Fitting a nanobody to a putative pterin-4-alpha-carbinolamine dehydratase

How does a binder grip a helical surface that mixes small nonpolar side chains with charges of both signs? Alanine and isoleucine offer surface to bury, but neighbouring acids and bases are costly to strip of water unless they gain polar partners. That is the problem posed by this site on a putative pterin-4-alpha-carbinolamine dehydratase from Phycisphaerae.

Target: MANKLSSDEINTKMSRIPHWSRSGDLIERTFVFPDFIASMRFVNQISIEAERTQHHPDILVKYNKVTLGYSTHDAGGLTFKDFDGAIAADAACGI

Starting nanobody: QVQLQESGGGLVQAGGSLRLSCAASGITYDNYFMAWYRQTPGKQRERIAIIFSDGNTNYVDSVKGRFTISRDDAKNTMYLQMNSLIPEDTAVYYCNLYLFGEEGSEEFWGRGTQVTVSS

All structures here are computed, as is every judgement that a swap raises, lowers or preserves binding. Residues are numbered sequentially along each chain, without an antibody scheme. Each step alters the nanobody baseline, the best design so far.

Step 1. Should the G104S variant be considered a downgrade from the baseline?

Prediction: No, essentially a lateral move. Glycine at this CDR3 position only grazes the target's F80, and serine does the same. The added hydroxyl finds no partner, and the starting design remains the baseline.

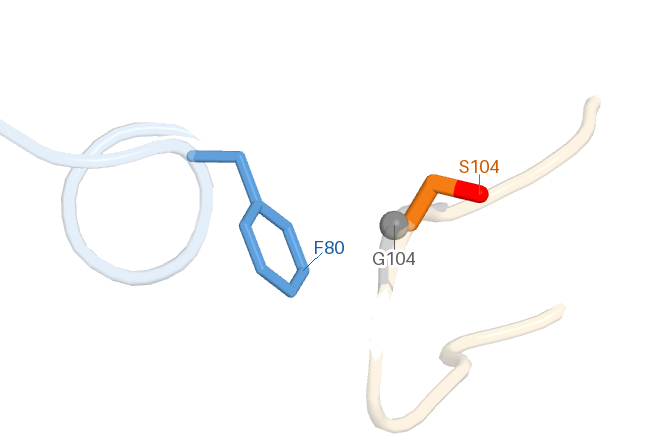
G104S beside target F80, with the old side chain in gray, the new one in orange and target residues in blue. Here and below, any dashes link polar atoms that lie close in one sampled model; the discussion ignores those that don't recur across predictions.

Step 2. Does the variant with S53Y, N56Q and Y98Q outperform the baseline in binding the target?

Prediction: No, it underperforms. In CDR2, Y53 lies against target E49 and R52, where serine hardly reached, and Q56 keeps the hydrogen bond to target Q45 but loses the packing. In CDR3, Q98 still touches target I87 but lacks tyrosine's hydrogen bond to target D84. Nearby contacts also shift, so no single cause stands out. The swaps are dropped.

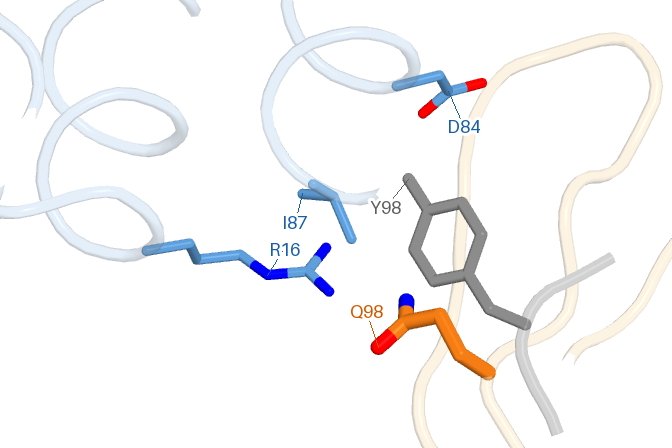
Y98Q with target R16, D84 and I87.

Step 3. Characterise the effect of N31D with N58R on binding.

Prediction: Strongly unfavourable, with no reliable placement on the target. In the baseline, N31 in CDR1 rests against target R52, while N58 in CDR2 hydrogen-bonds to the backbone of target A92 and lies on G94. A long arginine may not fit so close to the backbone, though the new acid at 31 could also be responsible. Neither swap is kept.

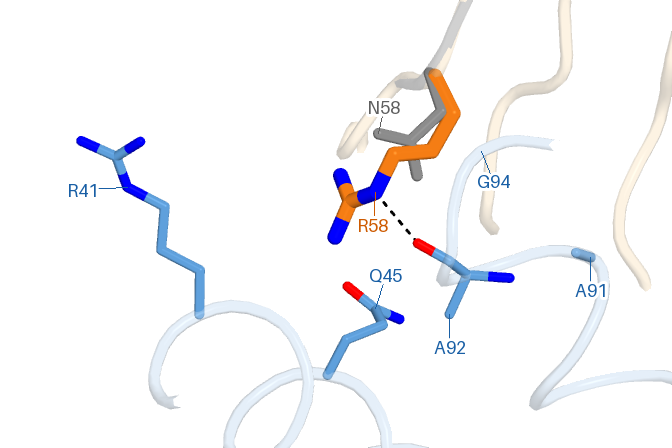
N58R with target R41, Q45, A91, A92 and G94.

Step 4. Are F33Y, S53A and F100R together likely to make the binder stickier?

Prediction: No, likely far less sticky, and the model cannot settle on a complex. The baseline's F33 in CDR1 covers target I87 and A91, and F100 in CDR3 covers target D84 and A88; S53 only brushes target R52. Both phenylalanine swaps bring polar groups to a largely nonpolar patch, a plausible cost. The baseline stands.

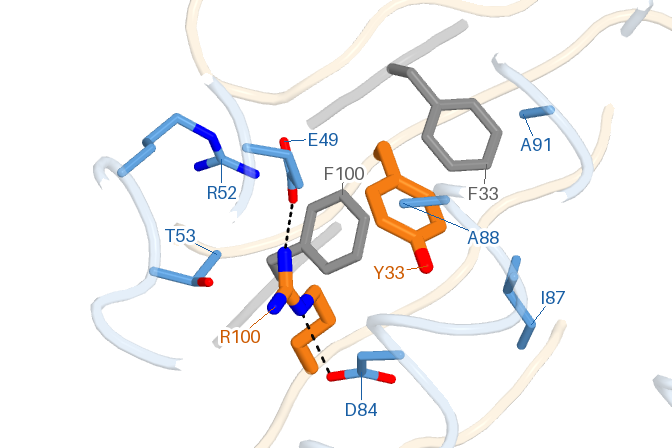
F100R and F33Y with target E49, R52, T53, D84, I87, A88 and A91.

Step 5. Could F52W with S105Y weaken the interaction?

Prediction: Yes, it likely weakens it severely, leaving no dependable binding mode. F52 in CDR2 sits among target Q45, E49, A91 and A92, and S105 in CDR3 hydrogen-bonds to target D84. Both replacements are larger, and tyrosine holds its hydroxyl much farther out than serine does, so crowding or a lost bond could be the cause. The pair is discarded.

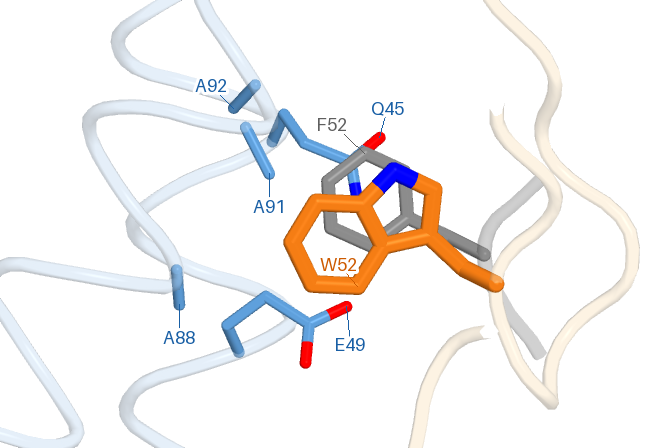
F52W with target Q45, E49, A88, A91 and A92.

Step 6. How would S53E, Y98F and E102M change the binder's engagement with the target?

Prediction: They weaken it greatly, and the docking becomes uncertain. Phenylalanine lacks the hydroxyl that Y98 offers to target D84. S53E adds an acid near both R52 and E49 of the target, and E102M removes a CDR3 charge that only skims target F80. Their shares cannot be separated, and none is retained.

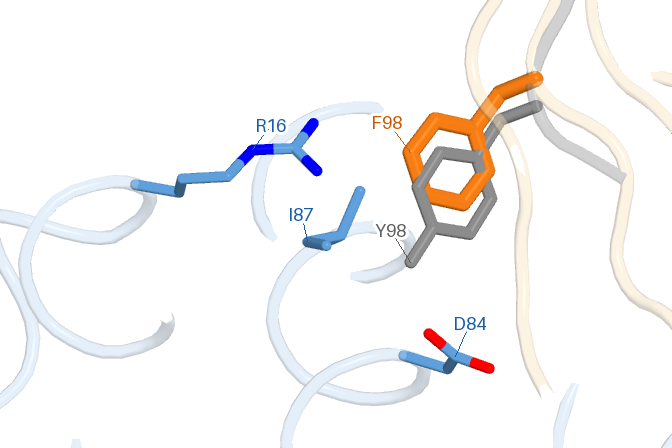
Y98F with target R16, D84 and I87.

Step 7. Is F100R by itself a downgrade from the baseline?

Prediction: Yes, a large one, with no convincing bound structure. Arginine might seem a natural partner for target D84, but the phenylalanine lies against both that residue and A88, and a flexible, charged chain probably cannot replace its flat surface. This swap alone could account for step 4. F100 stays.

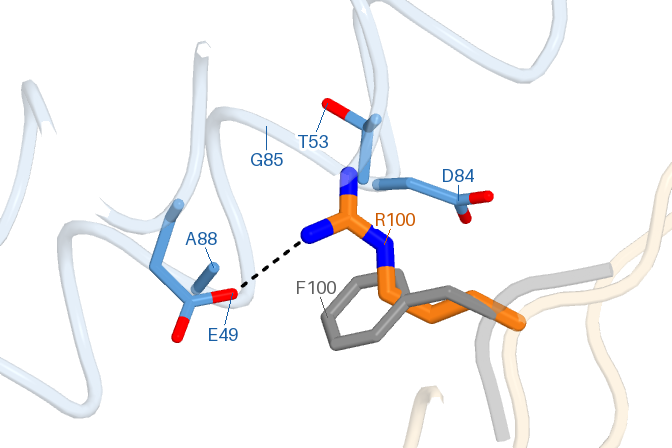
F100R with target E49, T53, D84, G85 and A88.

Step 8. Does the variant with F52W and T57I outperform the baseline?

Prediction: Yes, it outperforms it. W52 keeps target E49 and A91, gains A88, and gives up Q45 and A92. Position 57 in CDR2 has no lasting target contact as either threonine or isoleucine. Elsewhere, the binder's Y37 gains a hydrogen bond to target R16. The contacts do not reveal which swap helps, but tryptophan can evidently fit, which casts suspicion on S105Y in step 5. Both swaps enter the baseline.

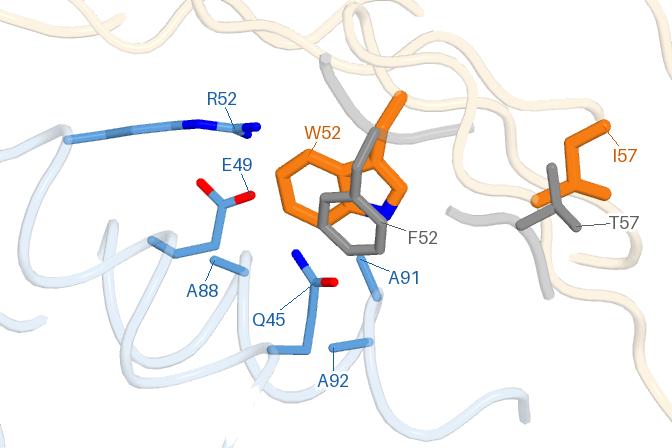
F52W and T57I with target Q45, E49, R52, A88, A91 and A92.

Step 9. Characterise the effect of N58A, Y59V and S105D on binding.

Prediction: Very unfavourable, with no trustworthy complex. The first two shrink CDR2 side chains beside target G94, which N58 rests on and Y59 scarcely meets. S105D replaces a hydrogen-bond donor to target D84 with a like charge. Repulsion is a reasonable but unproven explanation, and the baseline holds.

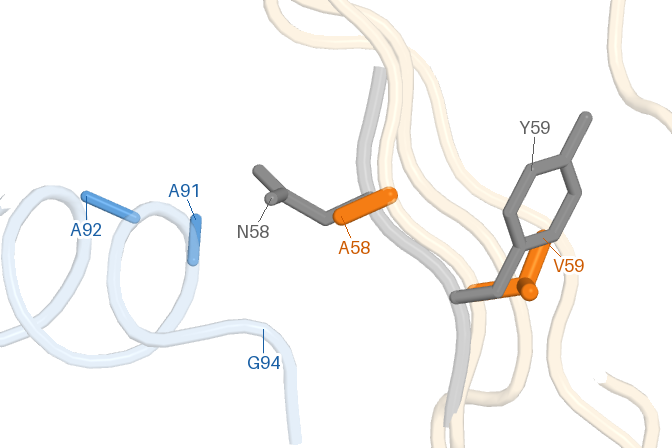
N58A and Y59V, overlaid on the baseline's pose, with target A91, A92 and G94.

Step 10. Are E103R, G104R and S105A likely to make the binder stickier?

Prediction: No, likely much less sticky, with its position on the target unresolved. E103 and G104 make only glancing contact with target F80, but two arginines sharply alter the charge and bulk of CDR3. Alanine also removes the hydroxyl that S105 offers to target D84. Either change could matter, and all three swaps are set aside.

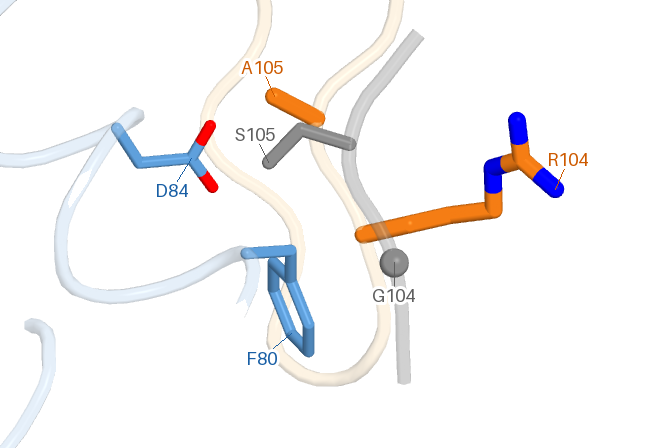
S105A and G104R with target F80 and D84.

Step 11. Could F100N, G104S and S105G weaken the interaction?

Prediction: Yes, they likely weaken it drastically, and no credible pose emerges. G104S alone was neutral in step 1, so suspicion falls on the other two. F100N removes the ring over target D84 and A88, and S105G removes the side chain bonded to D84. The baseline is unchanged.

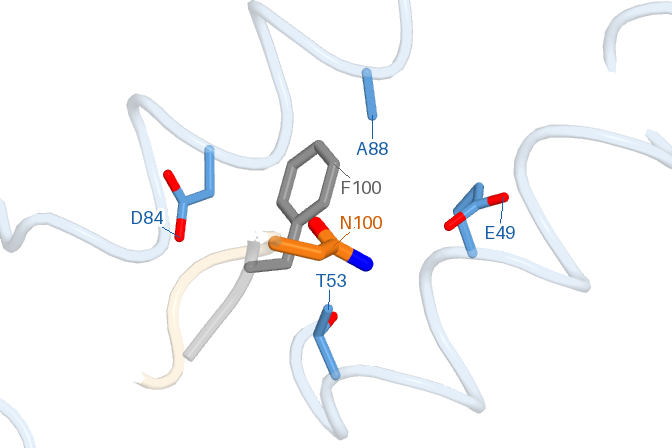
F100N, overlaid on the baseline's pose, with target E49, T53, D84 and A88.

Step 12. How would N56F change the binder's engagement?

Prediction: It weakens engagement. The asparagine in CDR2 hydrogen-bonds to target Q45, whereas phenylalanine merely leans on it. In this setting, the ring seems to bury too little to repay the lost bond, and the variant is not adopted.

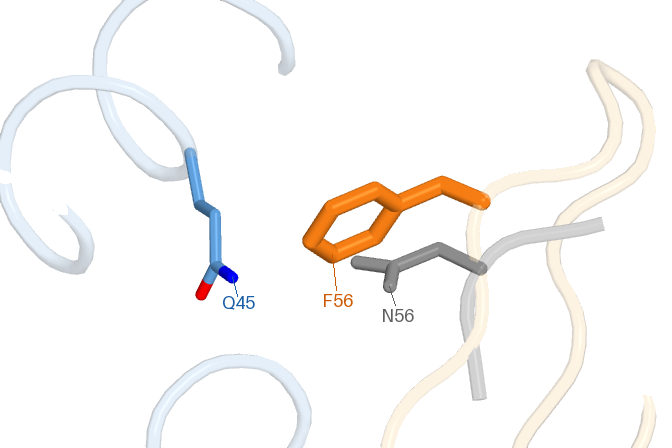
N56F with target Q45.

Step 13. Should the variant combining N56F, Y98R and G104S be considered a downgrade?

Prediction: No, an upgrade. F56 again forfeits the hydrogen bond to target Q45, but now spreads across R41, Q45 and A92. R98 keeps tyrosine's contact with target I87 and loses its bond to D84, without forming a salt bridge. S104 now hydrogen-bonds to target K13. The backbones of the binder's I57 and S105 also gain bonds to target R41 and D84, respectively.

Neither N56F nor G104S helped alone, and Y98R has not been isolated, so the gain belongs to the combination, perhaps through a small reseating of the loops. All three are carried forward.

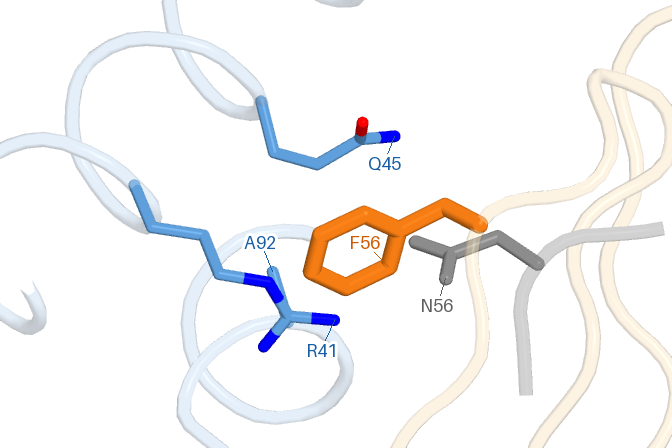
N56F with target R41, Q45 and A92.

Step 14. Does the variant with S53W, D54N and E103V outperform the baseline?

Prediction: No, it falls far short and cannot be placed with confidence. D54 in CDR2 sits near the like-charged target E49, so neutralising it looks sensible. However, S53W adds a bulky ring beside target R52, and E103V removes a charge at the fringe of target F80 and D84. Any relief from D54N may be masked, and the set is dropped.

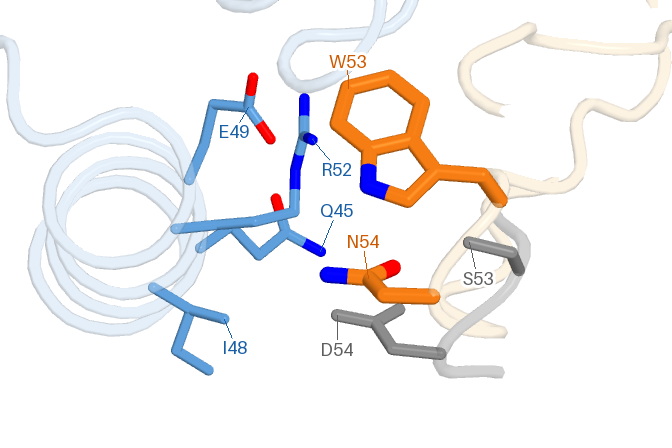
D54N and S53W with target Q45, I48, E49 and R52.

Step 15. Characterise the effect of W52F on binding.

Prediction: Favourable; binding improves. The restored phenylalanine keeps tryptophan's contacts with target E49, A88 and A91 and adds A92, while the binder's F33 regains target I87. The smaller ring appears to seat better in this version of the interface, so the gain in step 8 need not have come from tryptophan. This variant becomes the baseline.

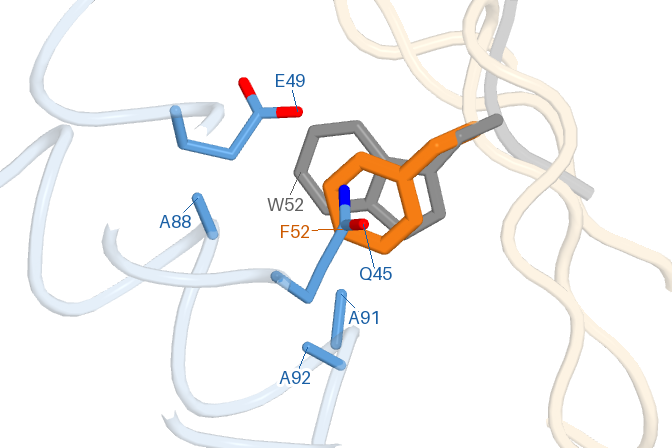
W52F with target Q45, E49, A88, A91 and A92.

Step 16. Are N58D, E103S and S105A likely to make the binder stickier?

Prediction: No, likely far less sticky, with no well-defined complex. N58 hydrogen-bonds to the backbone of target A92, and aspartate cannot donate to a carbonyl as an amide can. Alanine at 105 could keep the backbone bond to target D84 but not the side-chain one. E103 is peripheral, so these losses are the likelier causes. The baseline stays.

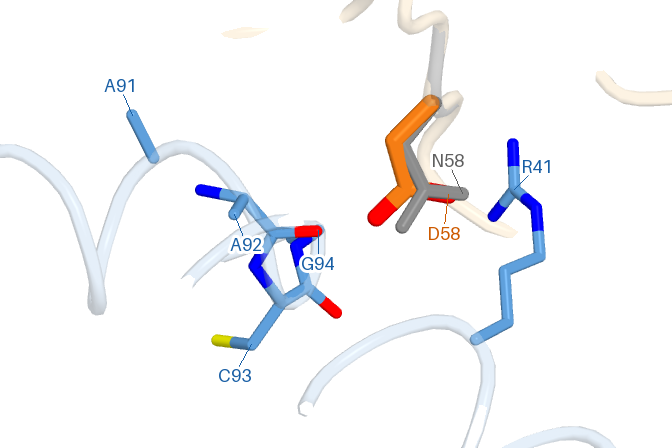
N58D, overlaid on the baseline's pose, with target R41, A91, A92, C93 and G94.

Step 17. Could D30Q with R98L weaken the interaction?

Prediction: Yes, it likely weakens it greatly. D30 in CDR1 makes a backbone hydrogen bond to target R52, while Q30 has no persistent contact. Leucine at 98 touches target I87 as arginine does, yet the binder's F33 loses I87, and S104 loses target K13 and F80. The effects seem to spread through the loops, with neither swap separable as the cause. Both are rejected.

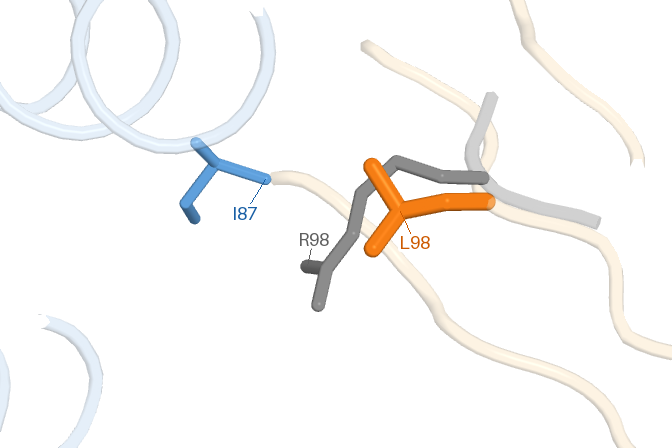
R98L with target I87.

The best design overall comes from step 15. It carries N56F, T57I, Y98R and G104S, has a confidently modelled interface, and is predicted to bind far better than the start.

Final nanobody: QVQLQESGGGLVQAGGSLRLSCAASGITYDNYFMAWYRQTPGKQRERIAIIFSDGFINYVDSVKGRFTISRDDAKNTMYLQMNSLIPEDTAVYYCNLRLFGEESSEEFWGRGTQVTVSS

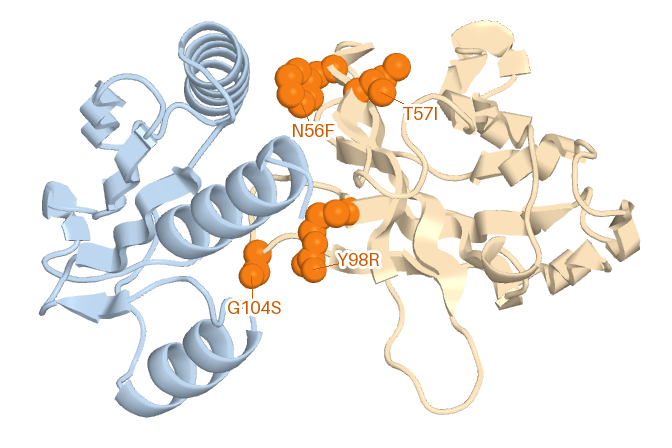
The final complex, with the target in pale blue, the binder in pale orange and side chains that differ from the start as orange spheres.

For this target, the predictions favour aromatic cover over its I87, A88, A91 and A92, supplied by the binder's F33, F52 and F100. The clearest evidence is at 100, where arginine alone is very costly, and at 52, where phenylalanine beats tryptophan in the later design. Framework R47 and CDR2 I50 extend the cover at target A91.

Around that patch, they favour short polar side chains: N58 for the backbone of target A92, S105 for target D84 and S53 for target R52. Every variant altering one of these fares worse, although always with other swaps present. F56, R98 and S104 are favoured as a set, on a background containing I57, and D30 is best retained with them. What the predictions suggest avoiding is a polar replacement for F100, extra bulk at 53, charge at 58 and loss of the serine at 105.